Researcher: A tryptophan sits on a strand of our target, a CENP-V/GFA domain-containing protein from Alphaproteobacteria, facing an 85-residue minibinder.

The target sequence is: MGRSMPMSGGCVCGAVRFTGTPTKLHMDACHCSICRRWSAGPFLSVNCPDLAVEDESALQTFASSEHAERQFCGTCGSTLFWRMKDGSMIAVSAQAFDDASRLPLEIEIFVDEKPATYEFANATVKMTGAEVMAAFAGSTANG

The starting binder is: SDGLLKAQRMMAELERARAEGDVEALAYVKKQALWPLYMILDYNEVKLEDARREIRRGPTEQLLRDEREHERLIKMALRMIRAAQ

A model of the two together, with the target as the first chain:
């Protein structure tokens, strides 16, 4: 169960098809208000640095911030990709893969922005935005 | 605190569980675990532009403090991302 084989996926209508190899064997949830508005729920994703889109003609891009953009199908509206504009990080909607069952949910971030109206039943690592910052500061400092 | 310690242990355990693998591949996977930090960056960049738009309509001390805080967090996140590469 090392690094996985490439996985295939697409939007609801089939106009956007892609392949990608997840860098880890689990997906993450982002609960920030921006992701929740964009995804109609937490953005459930996995990183795929080798993302390859078969035909980009239906793929639309929204430059959501200075460094990042969000991509979706212009025909059916499916939420597909969040990415750094320079390509240094590419996150794929885990639910857009044909077989999403291979990516258990293990990490939730921005839990301080999650509505209290629901909980995932999974045992997850939960971090607020501040805890994410602290975790990476501690990791780099400790070496 | 509890969340911080839990996150640090999770990162260490992930790295330990992968210790048997290719060292280069493990380093690559570790860098990709930075996704939460990239989301912090994106979040604050969006919030910074929101604050600046409101400041253009009518600055307040609270809006100016918000702008400075978002700028600070963006700078920190970028620094951490660069340091981890």

Modeller: That is target Trp82, which the binder's second helix covers while the first and third helices add contacts nearby. All the structures and binding outcomes here are computed, and none is measured.

Researcher: Could Leu78Met/Met80Val cost the binder some of its grip?

Modeller: No, the predicted grip stays about the same. In the third helix, Met78 only grazes target His67, where leucine packed, and Val80 trades target Met133 and Ala137 for Phe136 and Thr140. Gains and losses may cancel. The start remains the running best.

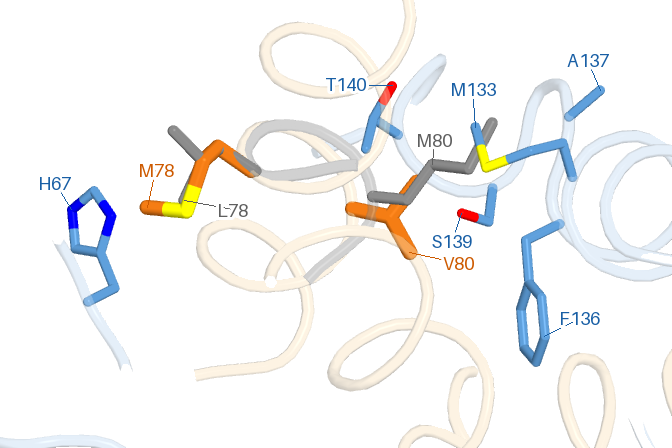
Leu78Met/Met80Val near target His67, Met133 and Phe136, with old side chains gray, new ones orange and target residues blue. In every panel, a dashed line is a polar contact in that particular model; only those that persist from model to model count as bonds in the text.

Researcher: What does Lys6Pro/Lys31Glu do to the strength of the complex?

Modeller: It is predicted to strengthen it. In the first helix, Pro6 rests against target Val125, as lysine did. In the second, Lys31 only brushed target Met89, whereas Glu31 hydrogen-bonds to target Thr23 and Asn47. Those bonds plausibly help, but this variant cannot separate the two changes. Both enter the running best.

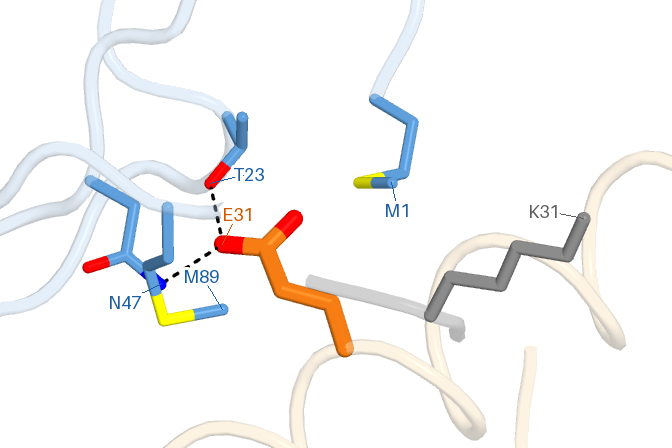
Lys31Glu with target Thr23, Asn47 and Met89.

Researcher: Is Gln32Tyr affinity-enhancing, affinity-reducing or affinity-neutral?

Modeller: Affinity-reducing, by prediction. This second-helix glutamine hydrogen-bonds to target Lys24, while tyrosine leans on target Ile107 instead. The packing apparently fails to repay the lost bond, so Gln32 stays.

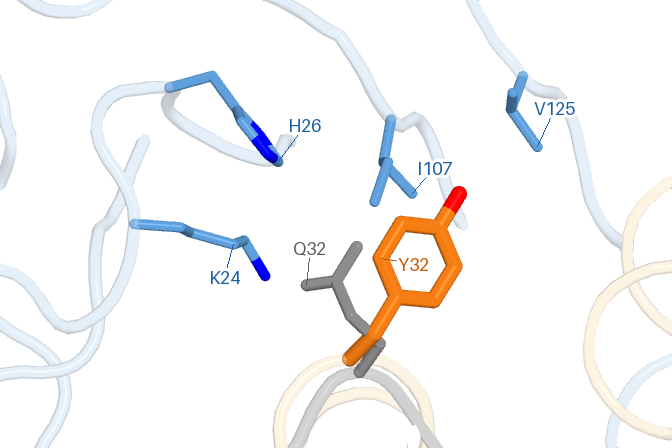
Gln32Tyr with target Lys24 and Ile107.

Researcher: Could Ala7Leu loosen the binder's hold?

Modeller: Yes, the modelled hold loosens. The first-helix alanine nestles against target Met127, Glu131 and Val132. Leucine keeps only Met127 of these and reaches target Ala135, suggesting that it is too bulky to sit as closely. Ala7 stays.

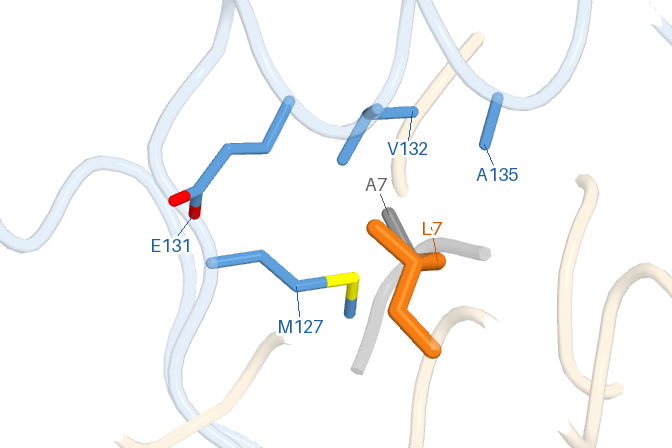
Ala7Leu with target Met127, Glu131, Val132 and Ala135.

Researcher: How does Glu31Arg affect the strength of the complex?

Modeller: It weakens the predicted complex. Arginine only skims target Thr23, losing glutamate's hydrogen bonds to that residue and to target Asn47. A long, positive hydrogen-bond donor seems a poor substitute for an acceptor here.

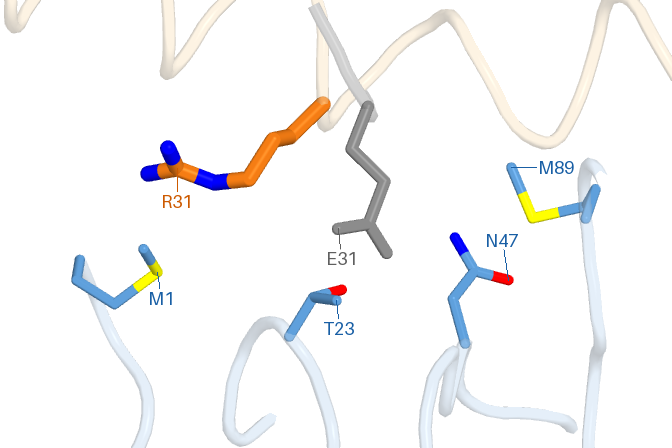
Glu31Arg with target Thr23 and Asn47.

Researcher: How would you categorise Glu31Gly?

Modeller: As affinity-reducing in the model. With no side chain, glycine loses the same bonds, and it may also destabilise the helix. Both replacements point to a real contribution from Glu31, which the running best keeps.

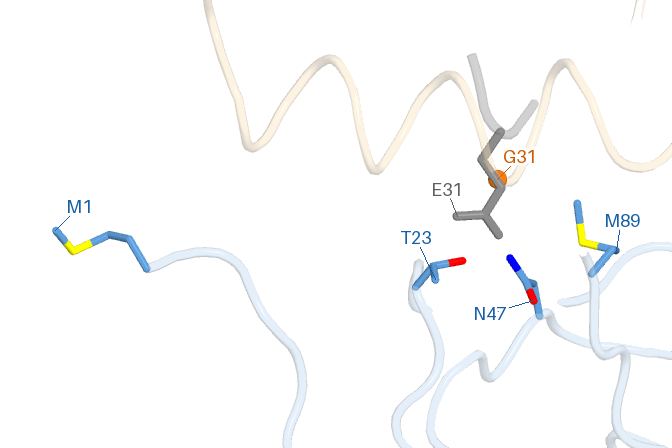
Glu31Gly with target Thr23 and Asn47.

Researcher: Might Glu15Asp cost some grip?

Modeller: No, the computed grip is much as before. Either acid hydrogen-bonds from the first helix to target Ser139, so the shorter reach seems sufficient. The running best keeps Glu15.

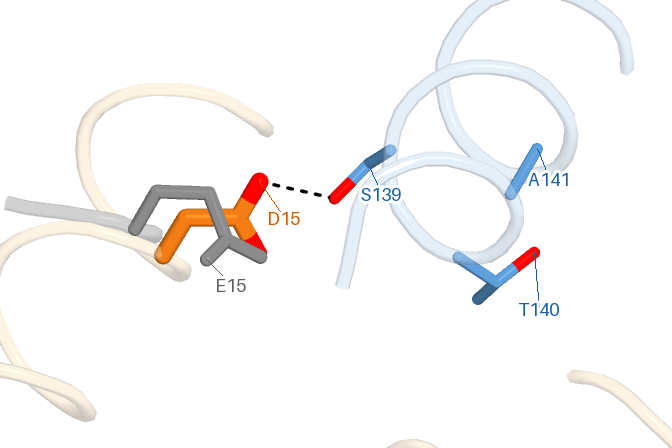
Glu15Asp with target Ser139.

Researcher: What does Tyr28Leu/Met39Trp do to the complex?

Modeller: It is predicted to weaken it. Leu28 loses tyrosine's hydrogen bond to target His26. Further along the second helix, Trp39 keeps methionine's contacts with target Cys30, Trp82 and Ile109 and adds Cys35 and Phe43, but binder Trp35 comes away from target Trp82 and Ile109. The lost bond, crowding or both could be responsible. Neither change is kept.

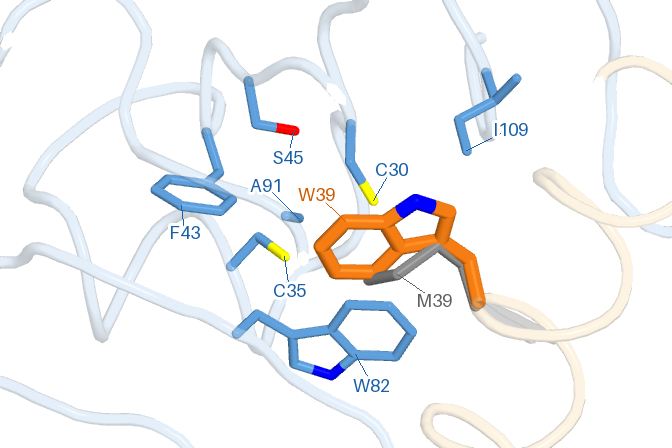
Met39Trp with target Cys30, Cys35, Phe43, Trp82 and Ile109.

Researcher: Does Leu5Gln enhance affinity, reduce it or leave it alone?

Modeller: It leaves predicted affinity about level. Leu5, in the binder's opening loop, touches target Glu131, while glutamine finds no lasting partner. A hydrophobic contact with a charged residue probably contributes little. Leu5 remains.

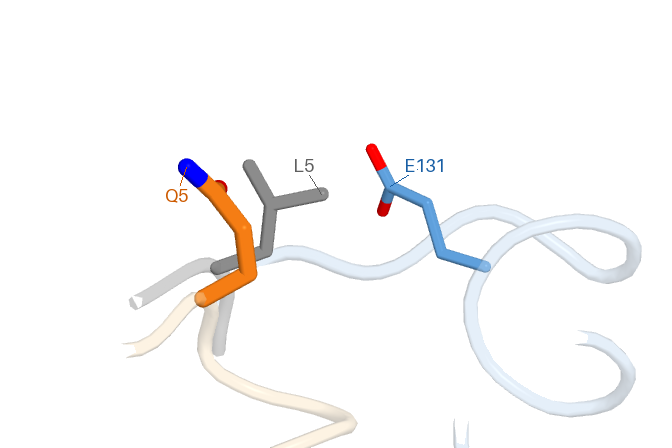
Leu5Gln with target Glu131.

Researcher: Could Glu45Asn weaken the grip?

Modeller: No, it is expected to stay about the same. From the second helix, Glu45 hydrogen-bonds to target Ser65 and His67 and to that loop's backbone, but lies near the negative target Glu66. Asparagine keeps a bond to His67 and still touches Ser65, so relief of repulsion may offset the lost bonds. Glu45 stays.

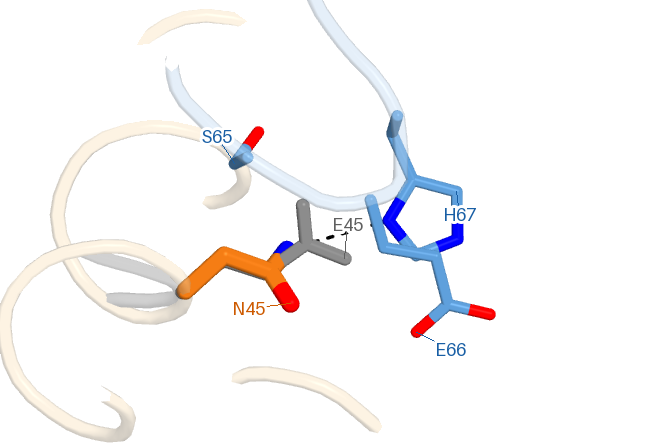
Glu45Asn with target Ser65, Glu66 and His67.

Researcher: What does Val46Met do to binding strength?

Modeller: Nothing notable is predicted. This second-helix valine touches target Ile34, and methionine extends to target Phe62 and Ser64 as well. The contacts do not explain why that brings no gain. Val46 is retained.

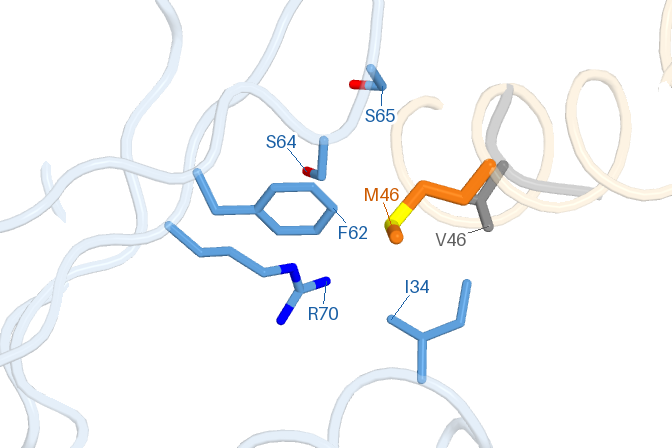
Val46Met with target Ile34, Phe62 and Ser64.

Researcher: Which affinity category fits Asp42Leu?

Modeller: Affinity-reducing, as modelled. Asp42, in the second helix, forms a salt bridge with target Arg70 and hydrogen-bonds to target Ser65 and Trp82. Leucine merely rests against Trp82, probably leaving those polar groups less well satisfied. Asp42 stays.

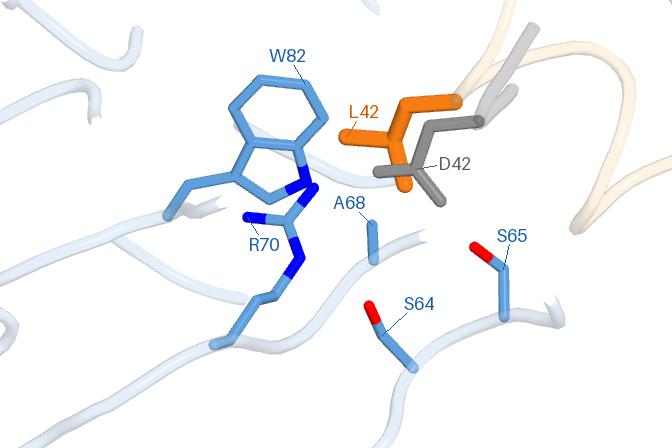
Asp42Leu with target Ser65, Arg70 and Trp82.

Researcher: Could Met80Phe cost the binder some of its hold?

Modeller: No, the predicted hold tightens. Phenylalanine keeps methionine's contacts with target Met133, Phe136 and Ala137 and also reaches Thr140. A broad, rigid ring probably covers this hydrophobic helix face better than flexible methionine, whereas the earlier valine spanned only part of it. Phe80 joins the running best.

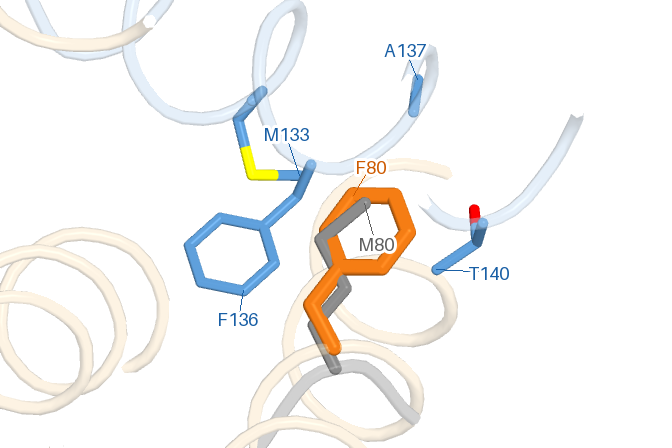
Met80Phe with target Met133, Phe136, Ala137 and Thr140.

Researcher: What does Pro36Ile do to the strength of the complex?

Modeller: It strengthens the modelled complex. Isoleucine retains proline's contacts with target Ile109 and Val132 and adds Met127, although neighbouring binder Trp35 loses some contacts, including a hydrogen bond to target Asp28. Fuller hydrophobic packing may explain the gain, as may restoring a backbone hydrogen-bond donor to the second helix. Ile36 is carried forward.

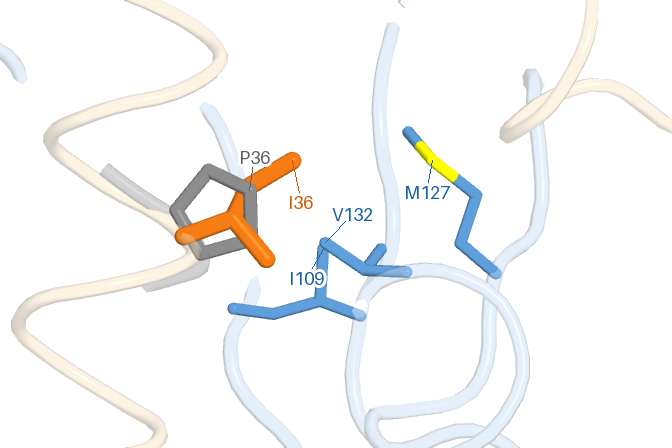
Pro36Ile with target Ile109, Met127 and Val132.

Researcher: How would you classify Trp35Tyr/Lys47Leu?

Modeller: As affinity-neutral in the predictions. Like tryptophan, Tyr35 lies against target Asp28, Met89 and Ile109, and it adds a hydrogen bond to target Ser45. On the same helix, Leu47 gives up lysine's bond to target Ser33. The effects may balance, and neither change is kept.

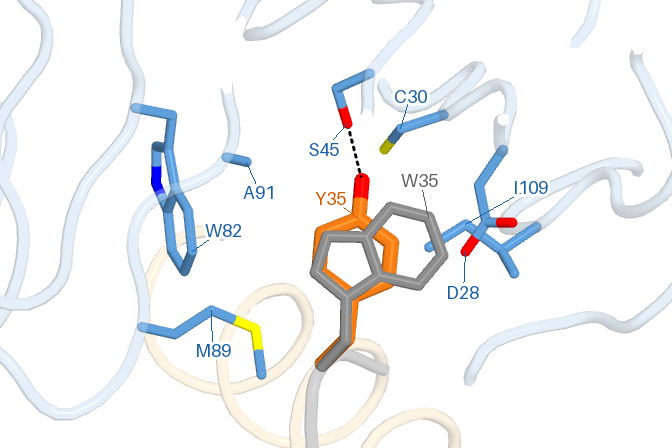
Trp35Tyr with target Asp28, Ser45, Met89 and Ile109.

Researcher: Could Ser1Gly/Tyr43His loosen the grip?

Modeller: No, the computed grip hardly differs. The binder's first residue has no stable target contact either way. In the second helix, His43 loses target Cys32 but preserves tyrosine's packing against target Ile34 and Phe110 and its hydrogen bond to Glu113, which may be enough. The running best is unchanged.

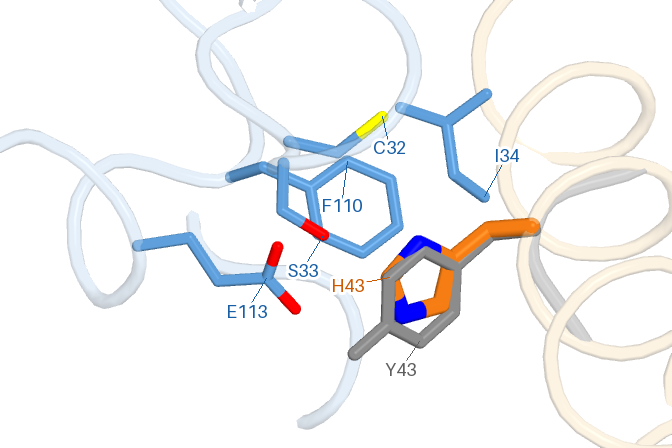
Tyr43His with target Cys32, Ile34, Phe110 and Glu113.

Researcher: Which design ranks best overall?

Modeller: The variant carrying Lys6Pro/Lys31Glu/Pro36Ile/Met80Phe. It is predicted to bind far better than the start, and its interface is modelled with confidence.

Its sequence is: SDGLLPAQRMMAELERARAEGDVEALAYVKEQALWILYMILDYNEVKLEDARREIRRGPTEQLLRDEREHERLIKMALRFIRAAQ

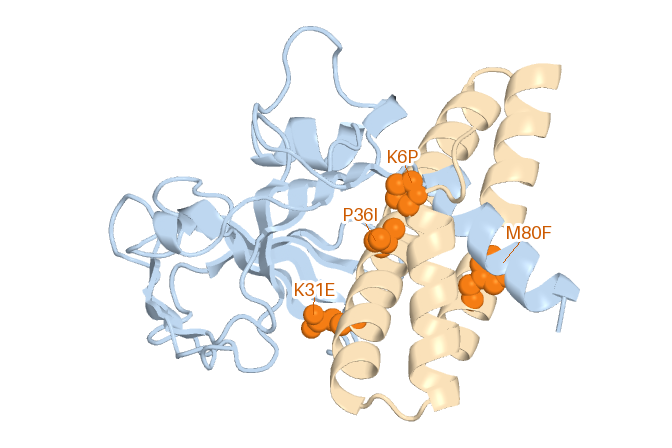
The whole final complex, with the target pale blue, the binder pale orange and the side chains that differ from the start as orange spheres.

Researcher: What does this target want from a binder?

Modeller: The predictions favor a hydrophobic face on the second helix, with binder Trp35, Ile36, Tyr38, Met39 and Ile40 covering the area around target Trp82, Ile109 and Val132. Alongside it, they favor small Ala7 against target Met127 and aromatic Phe80 against target Met133 and Phe136. They also favor two acidic anchors: Glu31 for target Thr23 and Asn47, and Asp42 for target Ser65, Arg70 and Trp82. A ring that can hydrogen-bond seems to suit binder position 43, while positions 5, 15, 45 and 46 tolerate the alternatives tried.

The predictions disfavor removing either anchor, putting leucine at binder position 7 or tyrosine at 32, and combining Tyr28Leu with Met39Trp. Extra bulk appears to help only at certain hydrophobic patches, where it extends the packing already in place.